# Mutating a nanobody against a bacterial AhpC/TSA domain protein

The target was a bacterial alkyl hydroperoxide reductase subunit C/thiol specific antioxidant (AhpC/TSA) domain-containing protein.

Target sequence: MRYLVAIGHKYFIIYLILPLYLIHAKEDKIFPKNIFDIDNNKVVISDLSKNKTVCLITIKSVSCPVCTEQLIRIRDRMKEFNRRNLTFLVLAPGGKDGIKELRKRTKFPFPFVQDKNLEIAKRFDLAIPPFEIMPAVILLEKDGSVRWSKPGRGPDYYSDQALSDYLDCVNWI

Starting nanobody, numbered sequentially along the chain: QLQLVESGGGLVQAGGSMRLSCAASRNIDYFMMGWHRQAPGKQRELVAKIILDYTDYADSVKGRFTISRDNTKNTVYLQMNSLKVEDTAVYYCAAEPAIGVPPYWGQGTQVTVSS

Computed backbone of the complex, before any changes:
């Protein structure tokens, strides 16, 4: 017999309201549904991910050499990732011209999104104010929520290796 | 704001060769470029695609068709060898500005292969 039923409904109502409030607060780690890339093409996670998983790559800044090298490594393995049903999306801080130069320099063929004022990075707790984003590799669900993420810090600075290790582990199951 | 103009189509005898060109109005170095074709009464189908140094082909054209590009001219080519009557179609150039973004299309060029 439930204790709340024995005492009445007052405690039951309070407990139900509180958990619902907490559930709404956690939705802030969701990639925006209506966003445009640096060429003004619409980016919709569900469209990108019809039969693929979207991997969000956040970069520290457009001048970061390690971020540049990471994009090039992922590009050079894009057939492997495609066979694993992955596609990519880049989130970068700074101005559109700098992001376009990064795209040209890396020849990275997936969409680039400008994170104006770090609004998206703040949603994922990745903002490094005033102008930088913590580098990360993030697998998104079709609704833009996080399936898996790995920030690049310390010994794990190159998060694309961690992505490969995760994919290999999941395939063992 | 990307324009694609196909050229090089026409009439050719079976067993012959033809080269199609697709000229882009701006830089396409990182685009995924492709050729599609649509025969009368059939759905448009992918023929070949190129991104960076990677190429892929429909099974029906492997070994006969070659996609290439000249980035100094913003141009993509389709070299078609050993042409068959069933290759008769309107050929369309497509350009994806990024993988997963809807493509820009050219107007198409007719290829007719006679026996």
């Amino acid at each position: 017999m439930r204790y709340l039923v024995a005492i009445g409904h007052k405690y039951f109502i309070i407990y139900l309201i509180l958990p619902l409030y907490l559930i709404h607060a956690k939705e802030d780690k969701i990639f925006p549904k209506n966003i445009f890339d640096i060429d003004n093409n619409k980016v919709v996670i569900s469209d990108l991910s019809k039969n693929k998983t979207v991997c969000l790559i956040t970069i520290k800044s457009v001048s970061c050499p390690v971020c540049t090298e990471q994009l090039i490594r992922i590009r050079d393995r894009m057939k492997e990732f495609n066979r694993r049903n992955l596609t990519f999306l880049v989130l970068a801080p700074g101005g559109k011209d700098g992001i376009k130069e990064l795209r040209k320099r890396t020849k990275f063929p997936f969409p680039f999104v400008q994170d104006k004022n770090l609004e998206i990075a703040k949603r994922f707790d990745l903002a490094i104010p005033p102008f930088e984003i913590m580098p990360a590799v993030i697998l998104l669900e079709k609704d833009g929520s996080v399936r898996w993420s790995k920030p690049g810090r310390g010994p794990d600075y190159y998060s694309d290796q961690a992505l490969s290790d995760y994919l290999d582990c999941v395939n063992w199951i | 704001q990307l324009q694609l103009v196909e050229s090089g189509g026409g009439l050719v005898q079976a067993g012959g060769s033809m080269r199609l060109s697709c000229a882009a109005s701006r830089n396409i170095d990182y685009f995924m470029m492709g050729w599609h074709r649509q025969a009368p009464g059939k759905q448009r189908e992918l023929v070949a695609k190129i991104i960076l140094d990677y190429t892929d082909y429909a099974d029906s054209v492997k070994g006969r068709f070659t996609i290439s590009r000249d980035n100094t001219k913003n141009t993509v080519y389709l070299q078609m060898n050993s042409l068959k009557v069933e290759d008769t179609a309107v050929y369309y150039c497509a350009a994806e500005p990024a993988i997963g973004v809807p493509p820009y299309w050219g107007q198409g060029t007719q290829v007719t292969v006679s026996s």

All structures and binding changes described here were computed by a model, not measured.

## Tyr54Arg, Ala98Leu and Tyr104Trp

The first candidate combined Tyr54Arg in the binder's CDR2 loop with Ala98Leu and Tyr104Trp in CDR3, and by the model it was far less likely to bind than its parent, the starting nanobody. In the parent, Tyr54 hydrogen-bonded to the backbone of target Asp76 and lay against Met78 and Lys79. Ala98 rested on target Phe110 and Pro111, while Tyr104 grazed target Asn41.

The candidate could not be placed reliably on the target and was dropped. Arginine may have been repelled by Lys79, or leucine may have been too bulky, but neither was tested alone.

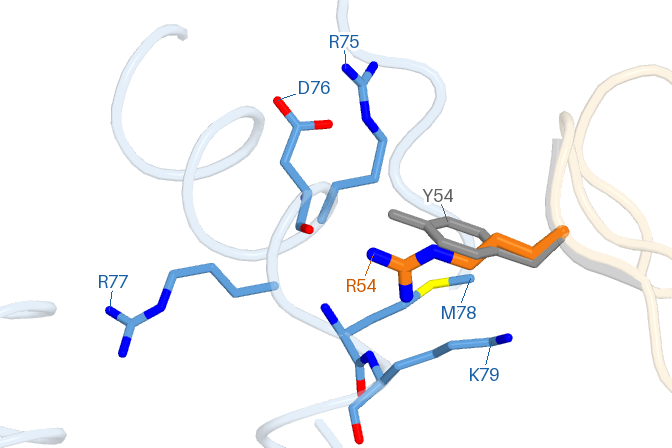
Tyr54Arg laid onto the parent's pose, with the old side chain in gray, the new one in orange and target residues Arg75 to Lys79 in blue. In every panel, a dashed line is a polar contact in that particular model; a bond that most other predictions lack is treated as absent in the text.

## Tyr54Asp

On its own, Tyr54Asp left predicted binding about the same. Aspartate gave up tyrosine's contacts with target Asp76 and Met78, but stayed against Lys79 and formed a salt bridge with it. The charge pair seems to have roughly compensated for the lost ring and hydrogen bond. The starting nanobody remained the parent.

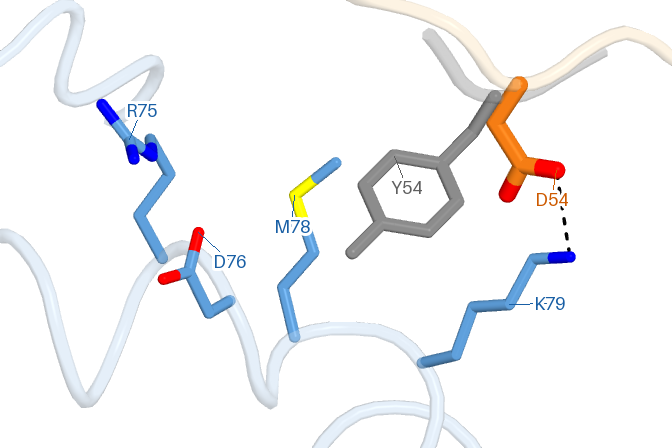
Tyr54Asp beside target Arg75, Asp76, Met78 and Lys79.

## Phe31Pro, Tyr54Asp and Val101Ile

Together, Phe31Pro in CDR1, Tyr54Asp and Val101Ile in CDR3 were predicted to boost binding. Phe31 had made no lasting contact, whereas proline settled against target Pro109. Ile101 kept valine's contact with target Asn41 and also reached Pro111. Asp54 only brushed target Lys79 here. Elsewhere, binder Tyr30 lost its hydrogen bond and packing with target Arg103, and binder Ile51 came away from target Met78.

Proline restricts the backbone, so it may have steadied CDR1 as well as adding a nonpolar contact, though its share of the gain was not isolated. All three mutations passed into the new parent.

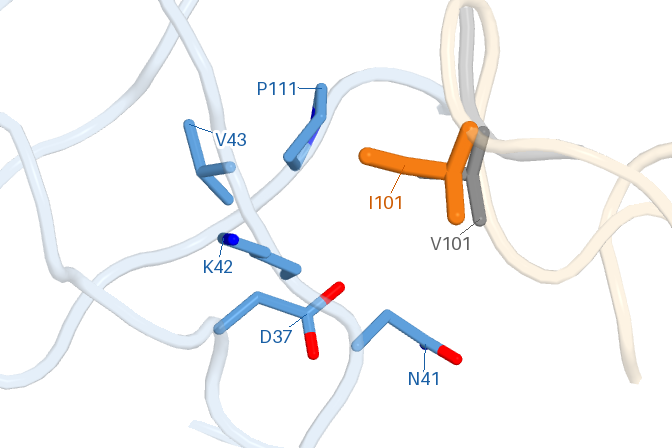
Val101Ile with target Asp37, Asn41, Lys42, Val43 and Pro111.

## Gly100Gln

Gly100Gln, in CDR3, made the nanobody less likely to bind, by the model. Glycine had scarcely reached target Leu48, while glutamine hydrogen-bonded to that residue's backbone and pressed against both Leu48 and Thr87. These added contacts did not explain the loss. Glycine allows backbone angles that other residues find costly, and the loop may have needed that freedom. Gly100 stayed.

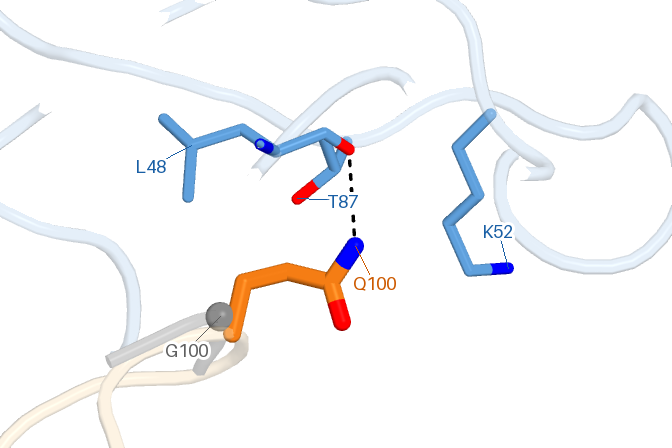
Gly100Gln near target Leu48, Lys52 and Thr87.

## Ile101Val

The reversion Ile101Val made no appreciable difference to predicted binding. Valine touched target Asn41 and Pro111 just as isoleucine had, so either branched side chain appeared to serve. This suggested that the extra carbon had contributed little to the earlier gain. The parent kept isoleucine.

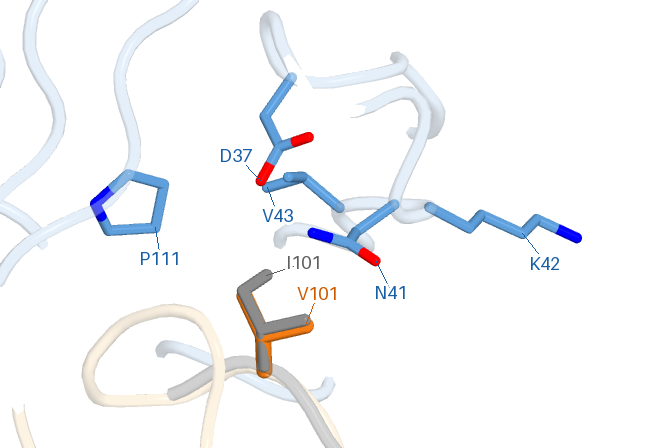
Ile101Val among target Asn41, Val43, Pro111 and their neighbours.

## Pro31Arg

Pro31Arg was predicted to diminish binding sharply. Proline had sat against target Pro109, and with arginine the model found no dependable arrangement of the complex. A long, charged side chain is probably a poor replacement for a compact ring on this nonpolar spot, and it also removes proline's restraint on the loop. Pro31 was retained.

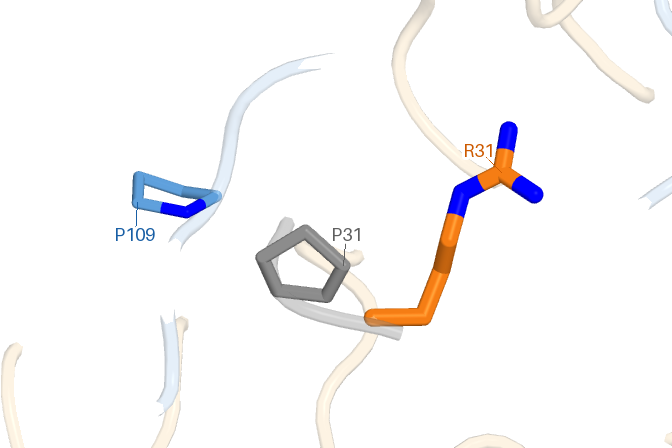
Pro31Arg laid onto the parent's pose next to target Pro109.

## Asp54Glu, Pro97His and Ala98Val

A candidate carrying Asp54Glu, Pro97His and Ala98Val was less likely to bind than the parent, according to the model. Glu54 skimmed target Lys79, as aspartate had, and also Asn82. In CDR3, Pro97 had lightly touched target Asp39 and Asn41, and histidine kept only the first of these. Val98 occupied alanine's place on target Phe110 and Pro111. Such small shifts singled out no cause, and none of the mutations was kept.

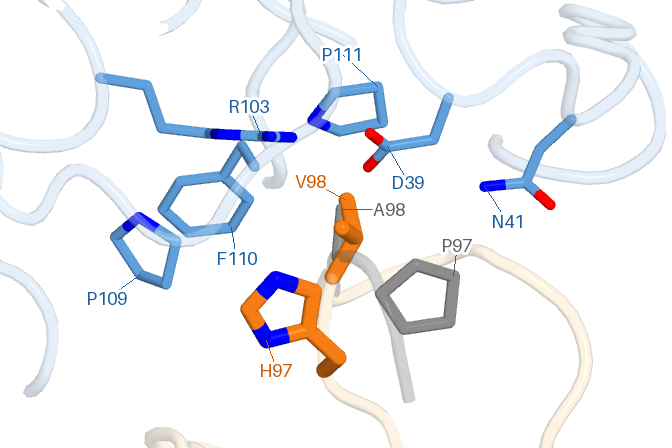
Ala98Val and Pro97His with target residues including Asp39, Asn41, Phe110 and Pro111.

## Ala98Val

Tested alone, Ala98Val was predicted to diminish binding. Valine met the same target residues as alanine, Phe110 and Pro111, and binder Ile51 even regained target Met78, so no lost contact accounted for the result. One reading is that a methyl group suited this close approach and a branched side chain crowded it. The mutation could also have explained the previous candidate's decline. The parent was unchanged.

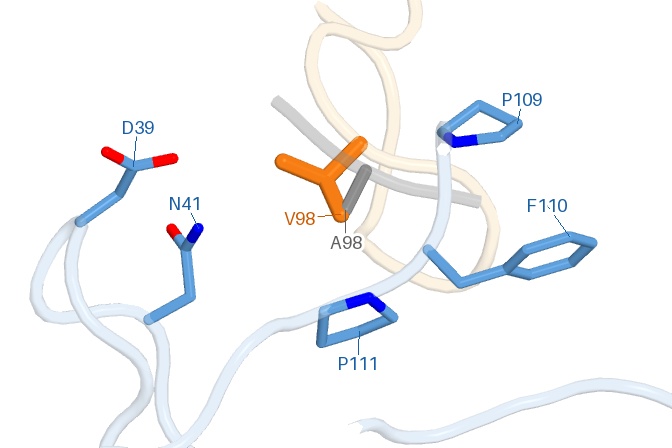
Ala98Val near target Asp39, Asn41 and Pro109 to Pro111.

## Pro31Phe, Ala98Val and Gly100Val

With Pro31Phe, Ala98Val and Gly100Val, the model rated binding far less likely. In the parent, Pro31 met target Pro109, Ala98 met Phe110 and Pro111, and Gly100 lay at the edge of Leu48. The candidate yielded no trustworthy structure for comparison and was discarded. Ala98Val had already been unfavorable alone, and replacing proline and glycine may have further disturbed the shapes of both loops.

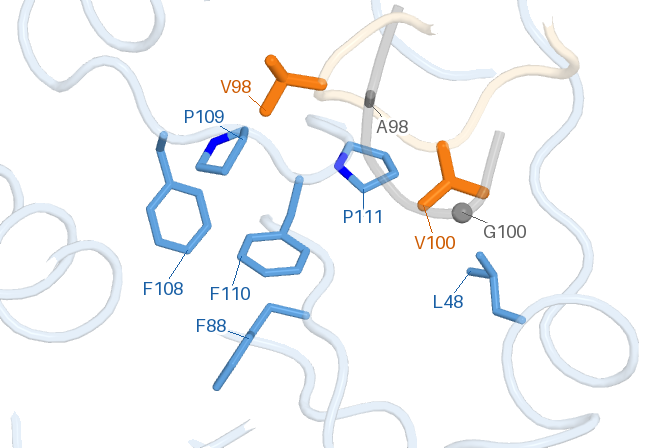
Ala98Val and Gly100Val laid onto the parent's pose, with target Leu48, Phe88 and Phe108 to Pro111.

## Tyr30Phe

The model predicted that Tyr30Phe, in CDR1, would boost binding. Tyr30 had already lost its hold on target Arg103, and neither it nor phenylalanine touched the target consistently, so the contacts offered no explanation. Removing the hydroxyl may have changed how the loop settled. This candidate became the parent.

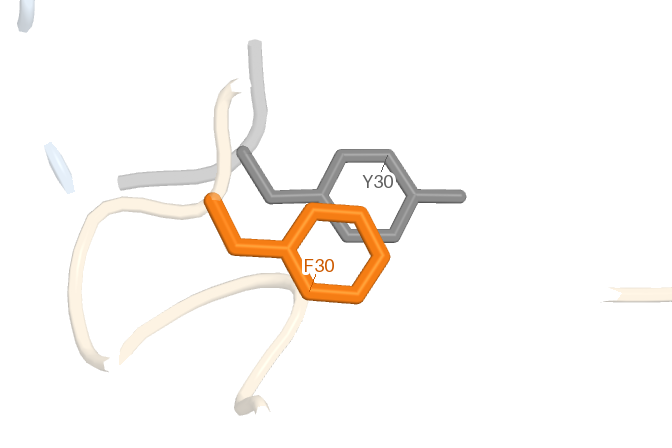
Tyr30Phe, with no target residue close enough to be drawn.

## Asp54Glu, Ala98Tyr and Gly100Tyr

Combining Asp54Glu, Ala98Tyr and Gly100Tyr greatly diminished predicted binding. In the current parent, Asp54 formed a salt bridge with target Lys79, Ala98 still lay on target Phe110 and Pro111, and Gly100 just reached target Leu48. No reliable complex emerged for the candidate, which was set aside. Two aromatic rings probably overfilled a stretch where smaller replacements had already fared poorly, although glutamate might also have contributed.

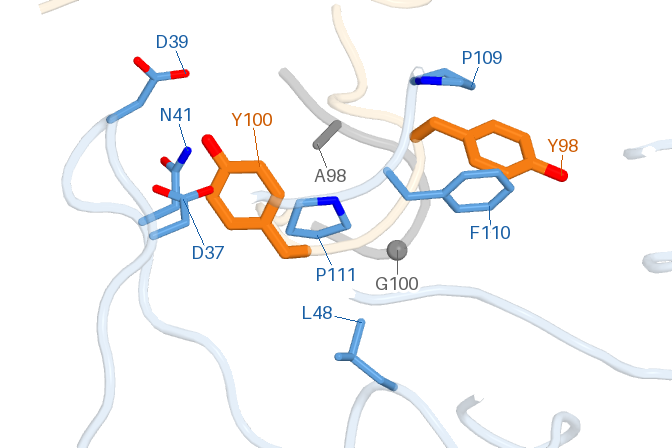
Ala98Tyr and Gly100Tyr laid onto the parent's pose, near target Asn41, Leu48 and Pro109 to Pro111.

## Thr55Ile

Thr55Ile, in CDR2, left the nanobody about as likely to bind as the parent, by the model. Neither residue made a persistent contact with the target, which may be why exchanging a polar side chain for a nonpolar one mattered so little. The parent stayed as it was.

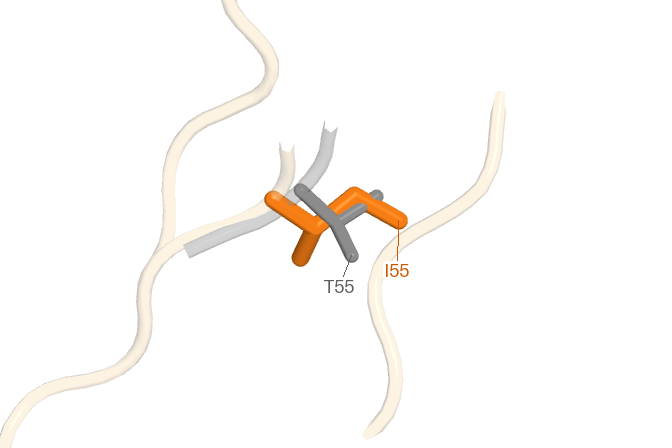
Thr55Ile, with no target residue within drawing distance.

## Ile99Val

Predicted binding held roughly steady after Ile99Val in CDR3. Both residues lay against target Pro109 and Phe110 and made a backbone-to-backbone hydrogen bond with Pro109. Binder Asp54 also gained packing against target Lys79. A main-chain bond does not directly depend on side-chain length, which plausibly explained the tolerance. Ile99 was carried forward.

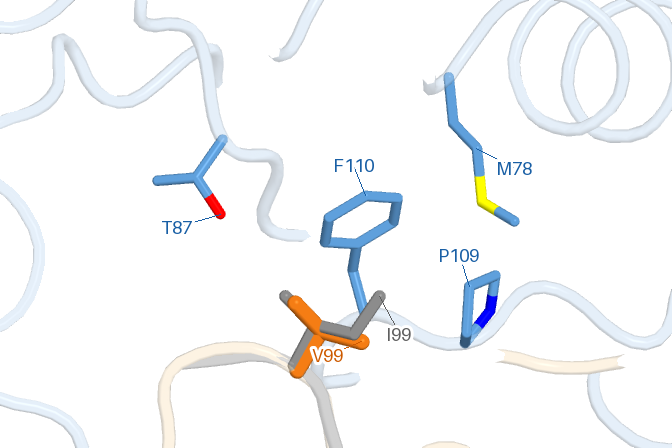
Ile99Val with target Met78, Thr87, Pro109 and Phe110.

## Met32Ser, Ile51Leu and Thr55Ile

Met32Ser in CDR1, joined by Ile51Leu and Thr55Ile in CDR2, made binding more likely in the model. Leu51 leaned on target Met78, as Ile51 did in this parent, while positions 32 and 55 had no stable target contact before or after. Binder Ile101 gained a contact with target Val43.

Because Thr55Ile had been neutral alone, the benefit may have come from leucine's different branching, an indirect effect of the smaller serine, or the combination. All three mutations entered the parent.

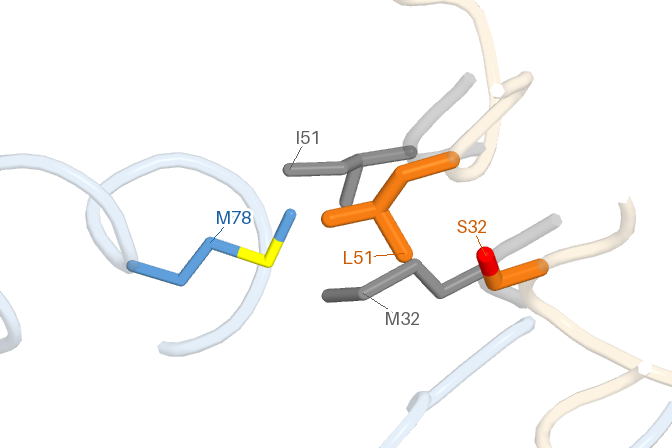
Ile51Leu and Met32Ser shown with target Met78.

## Pro31Phe, Leu52Ala and Ile101Val

Pro31Phe, Leu52Ala and Ile101Val together were predicted to diminish binding severely. In the parent, Pro31 touched target Pro109, Leu52 in CDR2 spanned target Arg75, Met78 and Pro109, and Ile101 met target Asn41, Val43 and Pro111. The model could not position the candidate with confidence, and the parent stood.

Ile101Val had been neutral earlier, making the other two mutations likelier causes. Alanine would lack leucine's reach between the target's helix and loop, and both mutations altered residues that contacted Pro109.

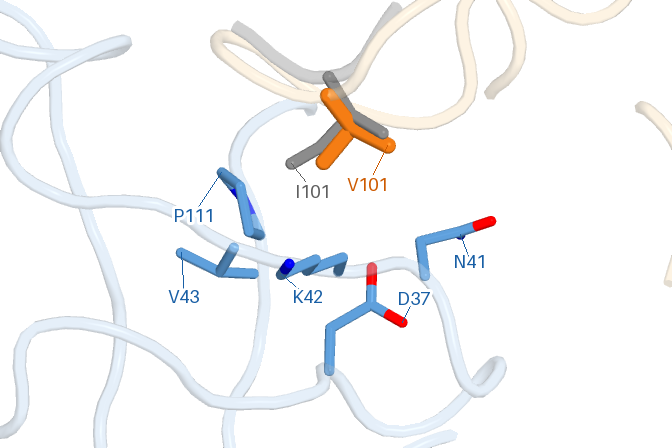
Ile101Val laid onto the parent's pose, with target residues including Asn41, Val43 and Pro111.

## The final design and what the target favors

The best design carried Tyr30Phe, Phe31Pro, Met32Ser, Ile51Leu, Tyr54Asp, Thr55Ile and Val101Ile. By the model, it was far more likely to bind than the starting nanobody, and its interface was predicted with confidence.

Final sequence: QLQLVESGGGLVQAGGSMRLSCAASRNIDFPSMGWHRQAPGKQRELVAKILLDDIDYADSVKGRFTISRDNTKNTVYLQMNSLKVEDTAVYYCAAEPAIGIPPYWGQGTQVTVSS

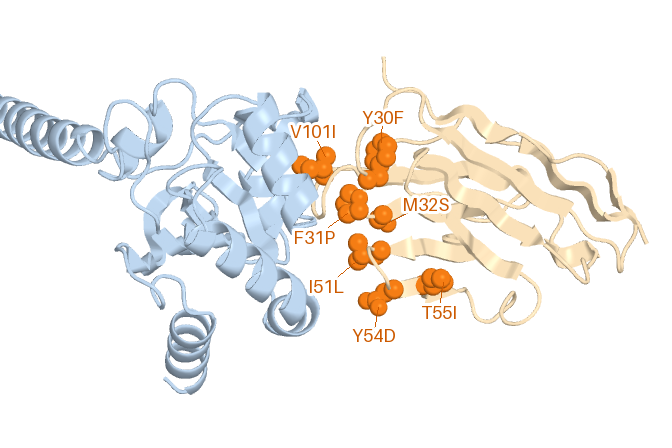
The whole final complex, with the target in pale blue, the binder in pale orange and side chains that differ from the start as orange spheres.

The predictions favored a close, largely nonpolar fit around the target's Pro109 to Pro111 loop. The binder supplied proline at 31, a small alanine at 98, and isoleucine or valine at 99 and 101, with the backbone of 99 bonded to Pro109. On the target's helix, binder Leu51 and Leu52 covered Met78, and Asp54 paired with Lys79, although tyrosine at 54 had done about as well. Binder Pro97 and Ile101 rested against target Asn41, to which Tyr104 made a hydrogen bond.

The predictions argued against enlarging Ala98 or Gly100, even when that added contacts, and against replacing Pro31. Arginine at 54 and alanine at 52 also looked risky, though each appeared only in a combination. Phenylalanine was preferred to tyrosine at 30 without any steady target contact, so residues just outside the interface deserved attention too.